Fitting a minibinder to the oily face of a VanZ family protein

How do you grip a surface that is mostly grease? This site on a VanZ family protein from Verrucomicrobium combines helices rich in leucine, methionine and aromatic residues with a loop full of proline and methionine. Polar groups are scattered among them, so a binder has to cover hydrocarbon while leaving those groups their partners.

The target sequence: MLSRPLPWFCGVAAWFALLFFLSSRPMPQMPGPEIPHMDKIMHATYFMLGSTMLYMGVRLQNPDRSWWQASLIAIGFCALVGLSDEFHQNFVPGRSGNDPYDWMADVLGGFLASGLGGLIYSWVGGKRLVAAPIHR

The starting binder, 65 residues long with two helices: QPPPFFLFFDFFEFLFLFFYKIYAEEYKRERREANPLPPGEQEEADEEAEEEAFELHLYDFVAPP

Structure prediction before any mutation:
């Protein structure tokens, strides 16, 4: 049972490290398949992963935070990380970081994470806190 | 009964592999159309395409252009 914030924050760090590592490498030269919107959907899913871990970390770190506060943090995290990643890619040979639709996918990931994180927290944190009468 | 943290990562692993399956099948189809080969040679080319698709899929998933 992981009711502590630290494992979730460790997950965010690993998530960012992988993002940074792959963003720092040139794209493979072969073009991927032509599948409409699939790259945006997949990328939104990756950002949902990282953002949900952050949501869980910040809710568990300070239980006084509301789901709106955690949601704004998760969405803002995705917006800022997405922008900084696009900026960073402009300095990587063979990459281009000026795709507003990639950034929209990042932000969508944050919105999805607010829903998923809220669900997970209500099952883990909320129930645990109610069952732990030591807290006031 | 697995903890929520474990189920959380299983969910994302499932999504990753689900997207990869679709991605790889389309990539192989495009490769076959671009360079048709005899059936015996096509199987080896499909294996190579599948390996290439995994790398391309990983980049599109994590860090697209």
């Amino acid at each position: 049972m992981l009711s502590r914030p630290l494992p979730w924050f460790c997950g965010v760090a690993a998530w960012f490290a992988l993002l940074f590592f792959l963003s720092s490498r040139p794209m493979p030269q072969m073009p991927g398949p032509e599948i409409p919107h699939m790259d945006k959907i997949m990328h939104a899913t990756y950002f949902m992963l990282g953002s949900t871990m952050l949501y869980m970390g910040v809710r568990l770190q300070n239980p006084d935070r509301s789901w709106w506060q955690a949601s704004l943090i998760a969405i803002g995290f995705c917006a800022l990380v997405g922008l900084s990643d696009e900026f960073h890619q402009n300095f990587v040979p063979g990459r281009s970081g000026n795709d507003p639709y990639d950034w929209m996918a990042d932000v969508l990931g944050g919105f999805l994470a607010s829903g998923l994180g809220g669900l997970i927290y209500s099952w883990v944190g909320g129930k645990r806190l109610v069952a732990a009468p030591i807290h006031r | 009964q697995p903890p929520p943290f474990f189920l959380f990562f299983d969910f994302f692993e499932f999504l990753f592999l689900f997207f990869y399956k679709i991605y790889a099948e389309e990539y192989k189809r495009e490769r076959r159309e671009a360079n048709p080969l005899p059936p015996g040679e096509q199987e080896e080319a499909d294996e190579e395409a599948e390996e290439e698709a995994f790398e391309l899929h990983l980049y599109d998933f994590v860090a697209p252009p």

Nothing here is measured in a lab: every structure and every effect on binding is a computational prediction. Each variant mutates the current lead, meaning the best binder so far, and is compared with it.

Is it true that E30->Q with Y59->P leaves binding unaffected?

Result: No, predicted binding drops sharply. In the starting binder, E30 hydrogen-bonds to the backbone of target E34, while Y59 lies against target L22, M27 and P28 and hydrogen-bonds to R25. The variant cannot be placed reliably. Proline removes the ring and may disrupt the second helix, though the two mutations cannot be separated.

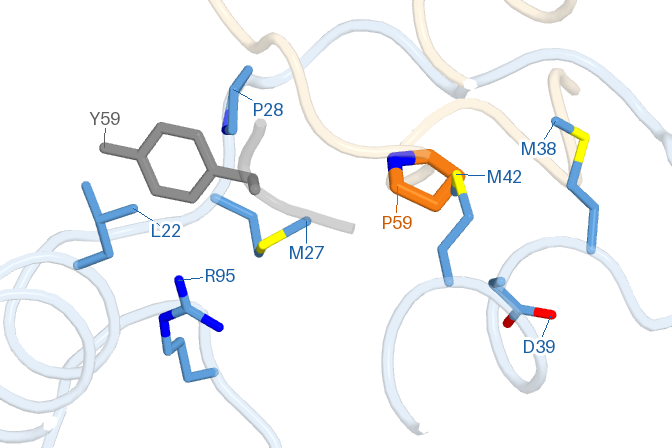
Y59->P overlaid on the lead's pose near target L22, M27 and P28, with the old side chain gray, the new one orange and target residues blue. These views use one predicted model apiece and draw its polar contacts as dashes; a bond that most other predictions lack is treated as absent in the text.

Does Y23->I with D60->Y give better affinity than the current lead?

Result: No, predicted affinity is poorer. Binder I23 keeps the tyrosine's contacts with target P33 and M42, and Y60 reaches target M27, P33 and D39. However, binder Y27 and E30 lose P33, and E30 trades its backbone hydrogen bond for a position near the like charge of target E34. A new salt bridge from binder R29 to E34 apparently does not compensate.

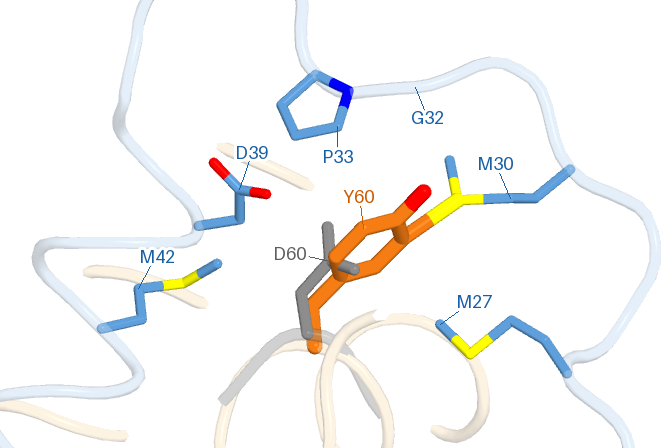
D60->Y beside target M27, P33 and D39.

Which way does affinity move with L56->H and D60->N?

Result: Downward, in the prediction. In the second helix, binder H56 keeps target M30 but exchanges P28 for M27, while N60 settles against target M42. Binder Y23 loses M42, and hydrogen bonds from binder E30 and P64 disappear. Histidine may be too polar for this oily loop.

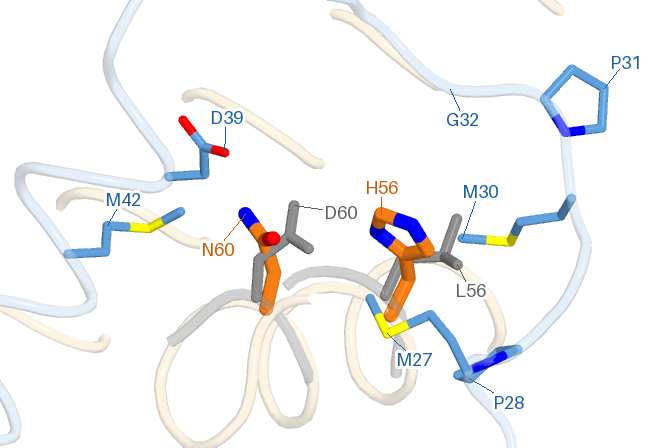
L56->H and D60->N near target M27, P28, M30 and M42.

What do Y23->K and E52->L do to affinity?

Result: They lower the computed affinity. Binder L52 sits more firmly against target M30 than glutamate does, and K23 keeps target P33 but swaps M42 for M38. Binder L15, E26 and E30 all lose contacts. A charged, flexible lysine is plausibly a poor substitute for a ring among methionines.

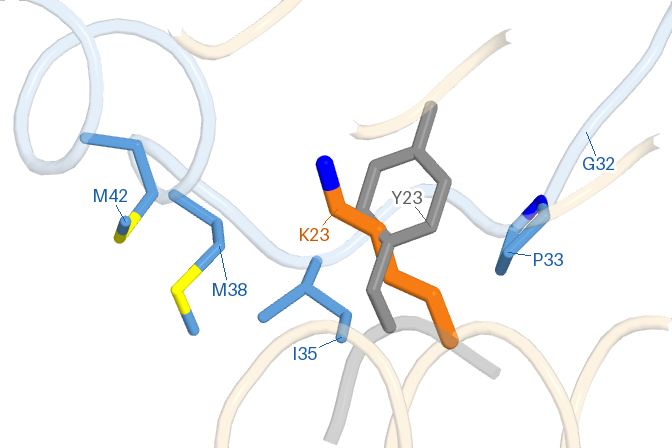
Y23->K among target P33, M38 and M42.

Quick check on F12->V with L56->P: gain, loss or wash?

Result: A large predicted loss. In the lead, F12 spans target T45, M48, L49 and L116 from the first helix, and L56 covers target P28 and M30. No dependable pose emerges for the variant. Either valine's short reach or a proline in the second helix could be responsible.

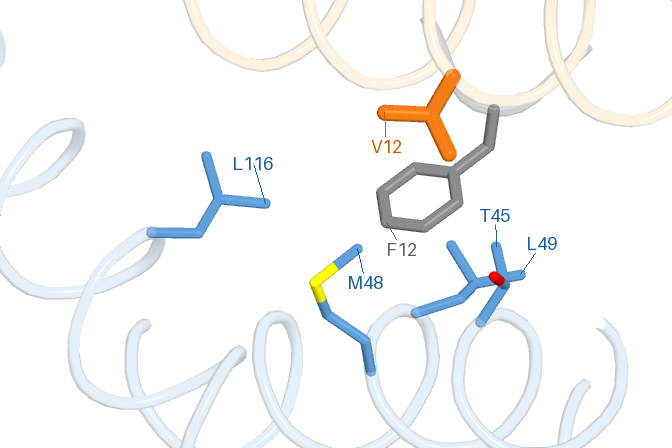
F12->V overlaid on the lead's pose near target T45, M48, L49 and L116.

Is it true that F5->W with F9->V leaves binding unaffected?

Result: No, predicted binding rises, and this becomes the current lead. Binder W5 keeps target W8 and trades L2 for P7, while V9 gives up the phenylalanine's contacts with target L49 and M53. Binder F11 now meets L49, and F12 turns from target T45, M48 and L116 toward W15 and Y46. The smaller valine may give neighboring rings room to settle, although neither mutation is tested alone.

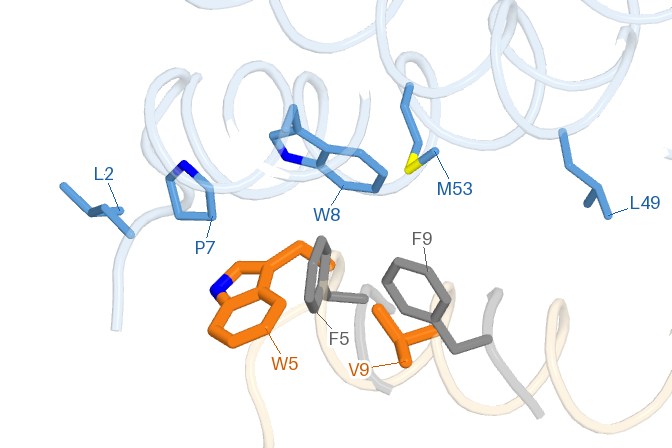
F5->W and F9->V near target P7, W8, L49 and M53.

Does F61->W with A63->S improve on the lead's affinity?

Result: No, predicted affinity is far poorer. Near the binder's tail, W61 adds hydrogen bonds to target T45 and the M42 backbone, and S63 adds them to target S23 and R95. Yet at the other end, binder W5 loses target P7, F11 loses L49 and F12 loses W15. Extra hydrogen bonds may count for little if the whole binder shifts to make them.

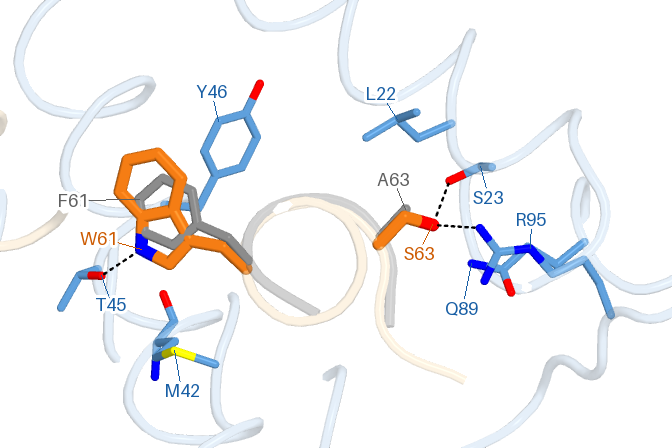
F61->W and A63->S near target S23, M42, T45 and R95.

Which way does affinity move with W5->F and Y27->L?

Result: Upward, by prediction, making this the current lead. Binder F5 still meets target P7 and W8, and L27 still meets P33. The changes are elsewhere: binder Y23 adds target I35 and M38, and L56 adds G32. A smaller residue at binder position 27 may let the loop nestle closer, but the mutations share the credit.

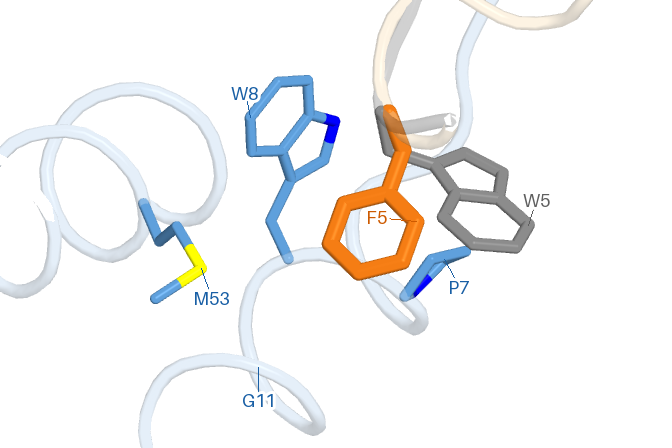
W5->F beside target P7 and W8.

What do F5->Y and A63->K do to affinity?

Result: They lower predicted affinity steeply. The lead's F5 rests against target P7 and W8, and its A63 tucks against target L22 and S23, with a backbone hydrogen bond to R95. The variant's position is uncertain. A long, positive lysine beside that arginine is a reasonable suspect.

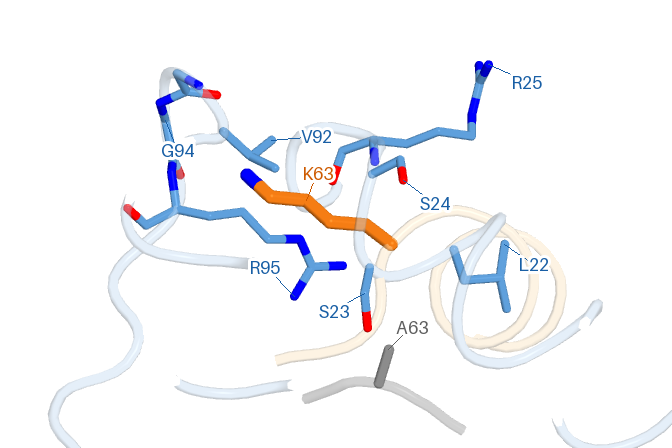
A63->K overlaid on the lead's pose near target L22, S23 and R95.

F12->Y with F61->Y: gain, loss or wash?

Result: A heavy computed loss. In the lead, F12 sits among target W15, Y46, L49 and M53, and F61 against target M42, T45 and Y46. Each ring gains only a hydroxyl, yet no trustworthy pose results. One or both sites may lack room or a partner for it.

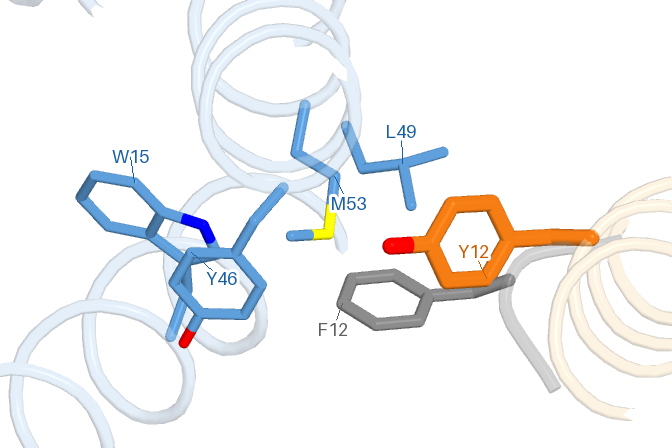
F12->Y overlaid on the lead's pose among target W15, Y46, L49 and M53.

Is it true that P3->D leaves binding unaffected?

Result: No, predicted binding rises, and the mutation joins the current lead. Binder P3 has no consistent contact, and D3 only grazes target S3, so contacts do not explain the gain. Aspartate often stabilizes the start of a helix, and it may do so here, just ahead of the first one.

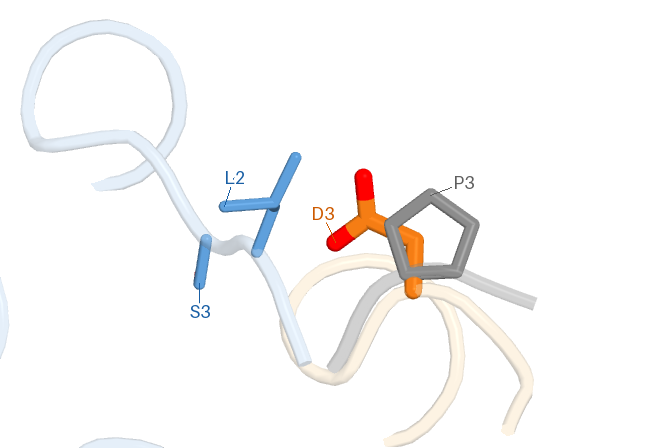
P3->D near target L2 and S3.

Does Y23->A give better affinity than the current lead?

Result: No, predicted affinity is poorer. Binder Y23 bridges target P33, I35, M38 and M42, whereas alanine only skims the first two. Binder I22, L56 and H57 lose contacts too. This single mutation suggests that the ring both fills the space between loop and helix and steadies its neighbors.

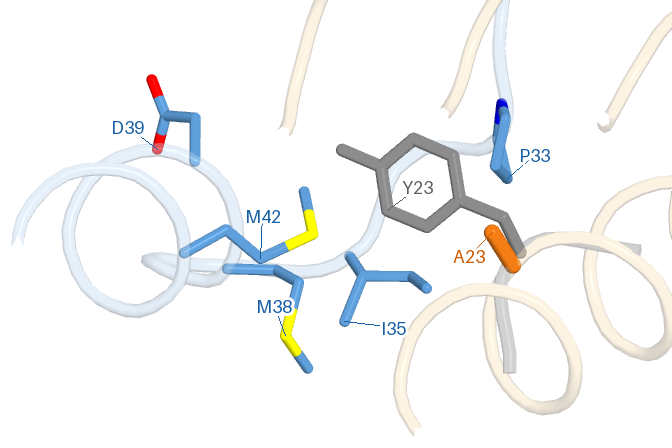
Y23->A near target P33, I35, M38 and M42.

Which way does affinity move with E55->S?

Result: Nowhere much; predicted affinity is about the same, and the lead stays. Binder E55 leans on target P28, which the shorter serine hardly reaches. That contact appears to contribute little.

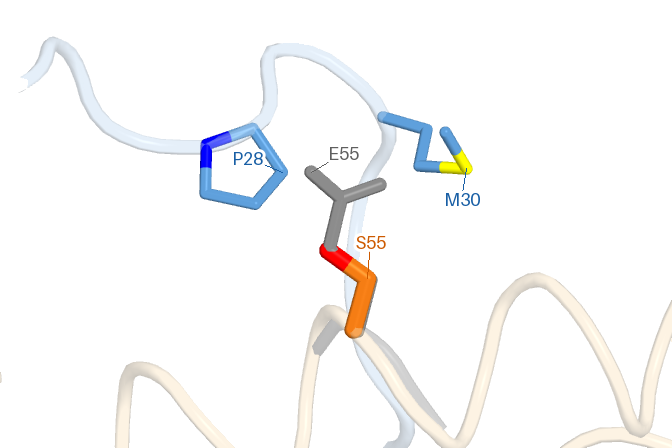
E55->S near target P28 and M30.

What do L27->Y and L56->H do to affinity?

Result: They reduce the modelled affinity. Binder Y27 adds target G32 to its P33 contact, and H56 hydrogen-bonds to the backbone of target M30 and G32. But the leucine's nonpolar contact with M30 goes, and binder E30 approaches the like charge of target E34. Both H56 variants fall short, hinting that this loop prefers leucine, though each carries a second mutation.

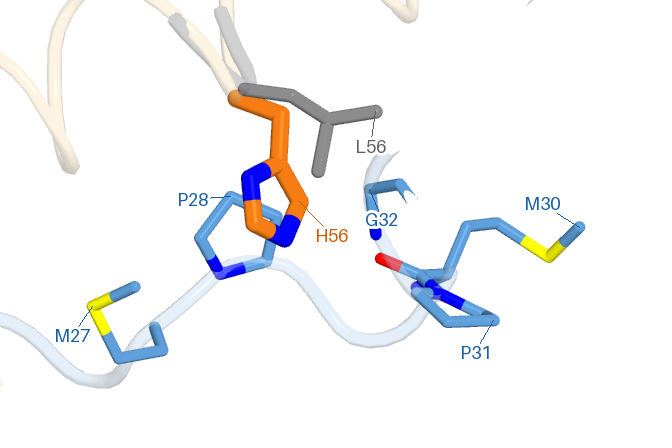
L56->H beside target P28, M30, P31 and G32.

F5->P with E13->F: gain, loss or wash?

Result: A large loss is predicted. Binder P5 keeps target W8 but exchanges P7 for L2, and position 13 makes no lasting contact with either side chain. Binder F11 loses target L49, and F12 swings from W15 toward T45 and M48. The first helix seems to slip back toward its starting arrangement.

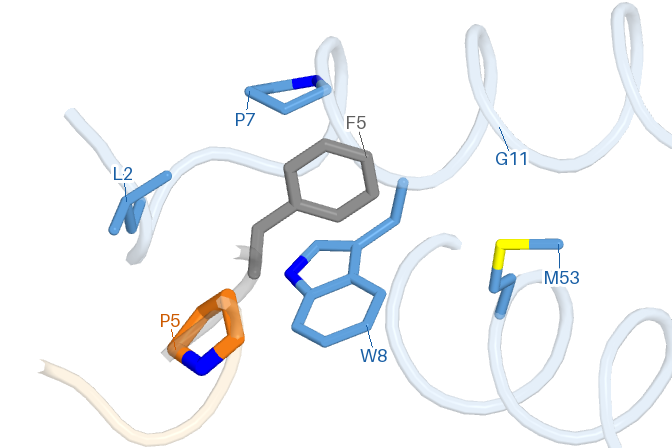
F5->P near target L2, P7 and W8.

Is it true that F5->W with A63->Q leaves binding unaffected?

Result: No, predicted binding falls a long way. The variant has no reliable pose in which to examine its contacts. Since W5 fits against target P7 and W8 in an earlier lead, suspicion falls on glutamine, which may suit the nook by target L22 and S23 less well than alanine.

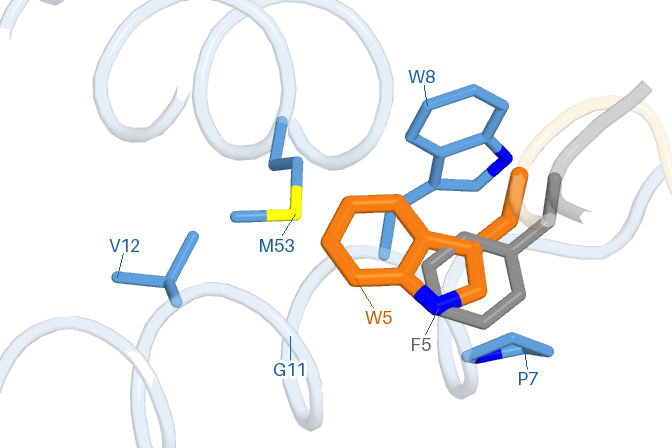
F5->W overlaid on the lead's pose near target P7 and W8.

Does V62->D improve on the lead's affinity?

Result: No, predicted affinity is far poorer. Binder V62 nests among target L18, L19, L22 and Y46, with its backbone hydrogen-bonded to H43. Aspartate alone is enough to make the pose uncertain, probably because burying a charge among leucines is costly.

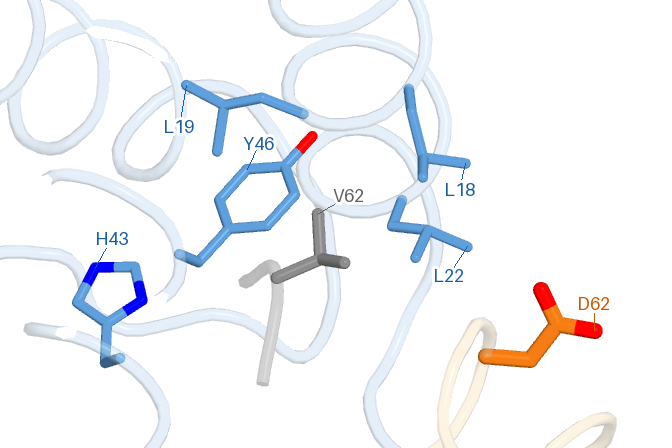
V62->D overlaid on the lead's pose among target L18, L19, L22 and Y46.

Which way does affinity move with E55->R and D60->Y?

Result: Downward, as computed. Binder R55 lets go of target P28, and Y60 meets target M27 instead of D39. Binder L56 and H57 lose contacts, and F61 loses its backbone hydrogen bond to target H43. Since position 55 tolerates serine, tyrosine is the likelier cause, perhaps by displacing its neighbors.

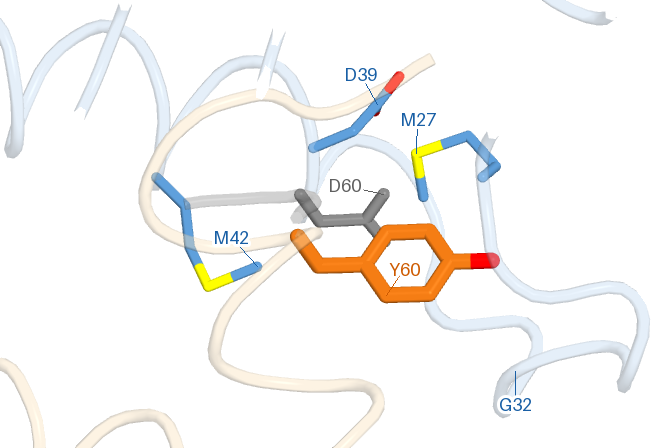
D60->Y near target M27, D39 and M42.

What do Y59->L and A63->L do to affinity?

Result: They lower the expected affinity. Binder L59 keeps only target P28, losing L22, M27 and the hydrogen bond to R25. Binder L63 rests against target R95 but loses the backbone hydrogen bond to it. Trading these polar anchors for hydrocarbon seems a poor exchange.

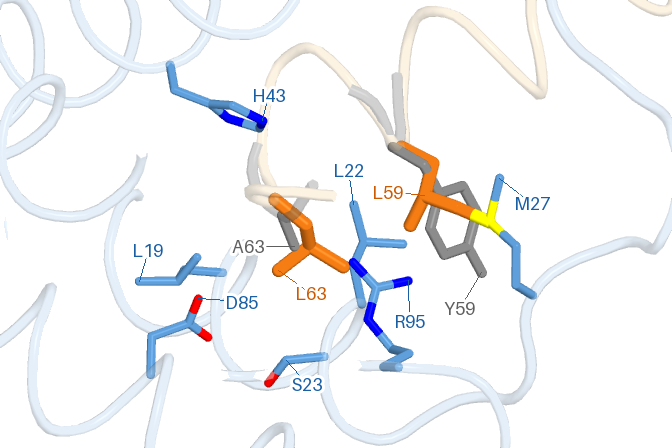
Y59->L and A63->L near target L22, S23, M27 and R95.

The best design overall carries P3->D, F9->V and Y27->L, with position 5 back at phenylalanine. Its predicted binding is far better than the starting binder's, and its interface is modelled with confidence.

The final sequence: QPDPFFLFVDFFEFLFLFFYKIYAEELKRERREANPLPPGEQEEADEEAEEEAFELHLYDFVAPP

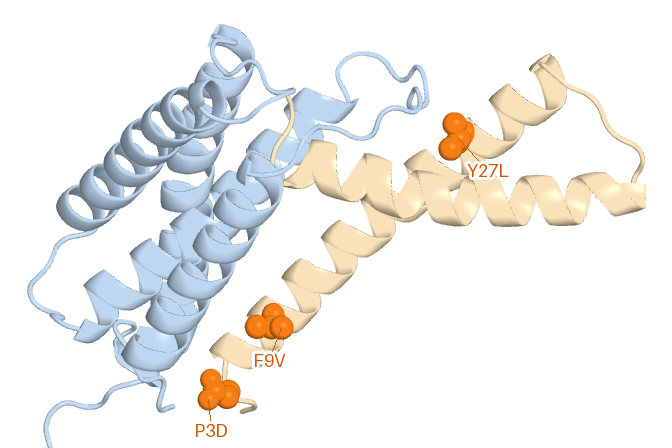
The final complex, with the target pale blue, the binder pale orange and side chains that differ from the start as orange spheres.

So what does this target want? The predictions favor a broad nonpolar face on the binder's first helix: F5, F8 and F12 across target W8, W15, L49 and M53, F19 against target M38 to T45, and the large ring of Y23 between target P33 and M42. The best design pairs these with smaller aliphatic residues at binder positions 9 and 27 and aspartate at 3.

Along the second helix and tail, they favor L56 against the target's loop, Y59 reaching target R25, F61 against target Y46, nonpolar V62 among the leucines and a small A63. These place the binder's backbone for hydrogen bonds to target H43 and R95. Binder position 55 can accept serine.

The clearest things to avoid are a charge at binder position 62 and a tiny side chain at 23. Paired mutations also argue, less directly, against new helix prolines, larger residues at 60 or 63, and added polar groups at 12, 56 or 61. In these predictions, keeping the whole face seated appears to matter more than any one new hydrogen bond.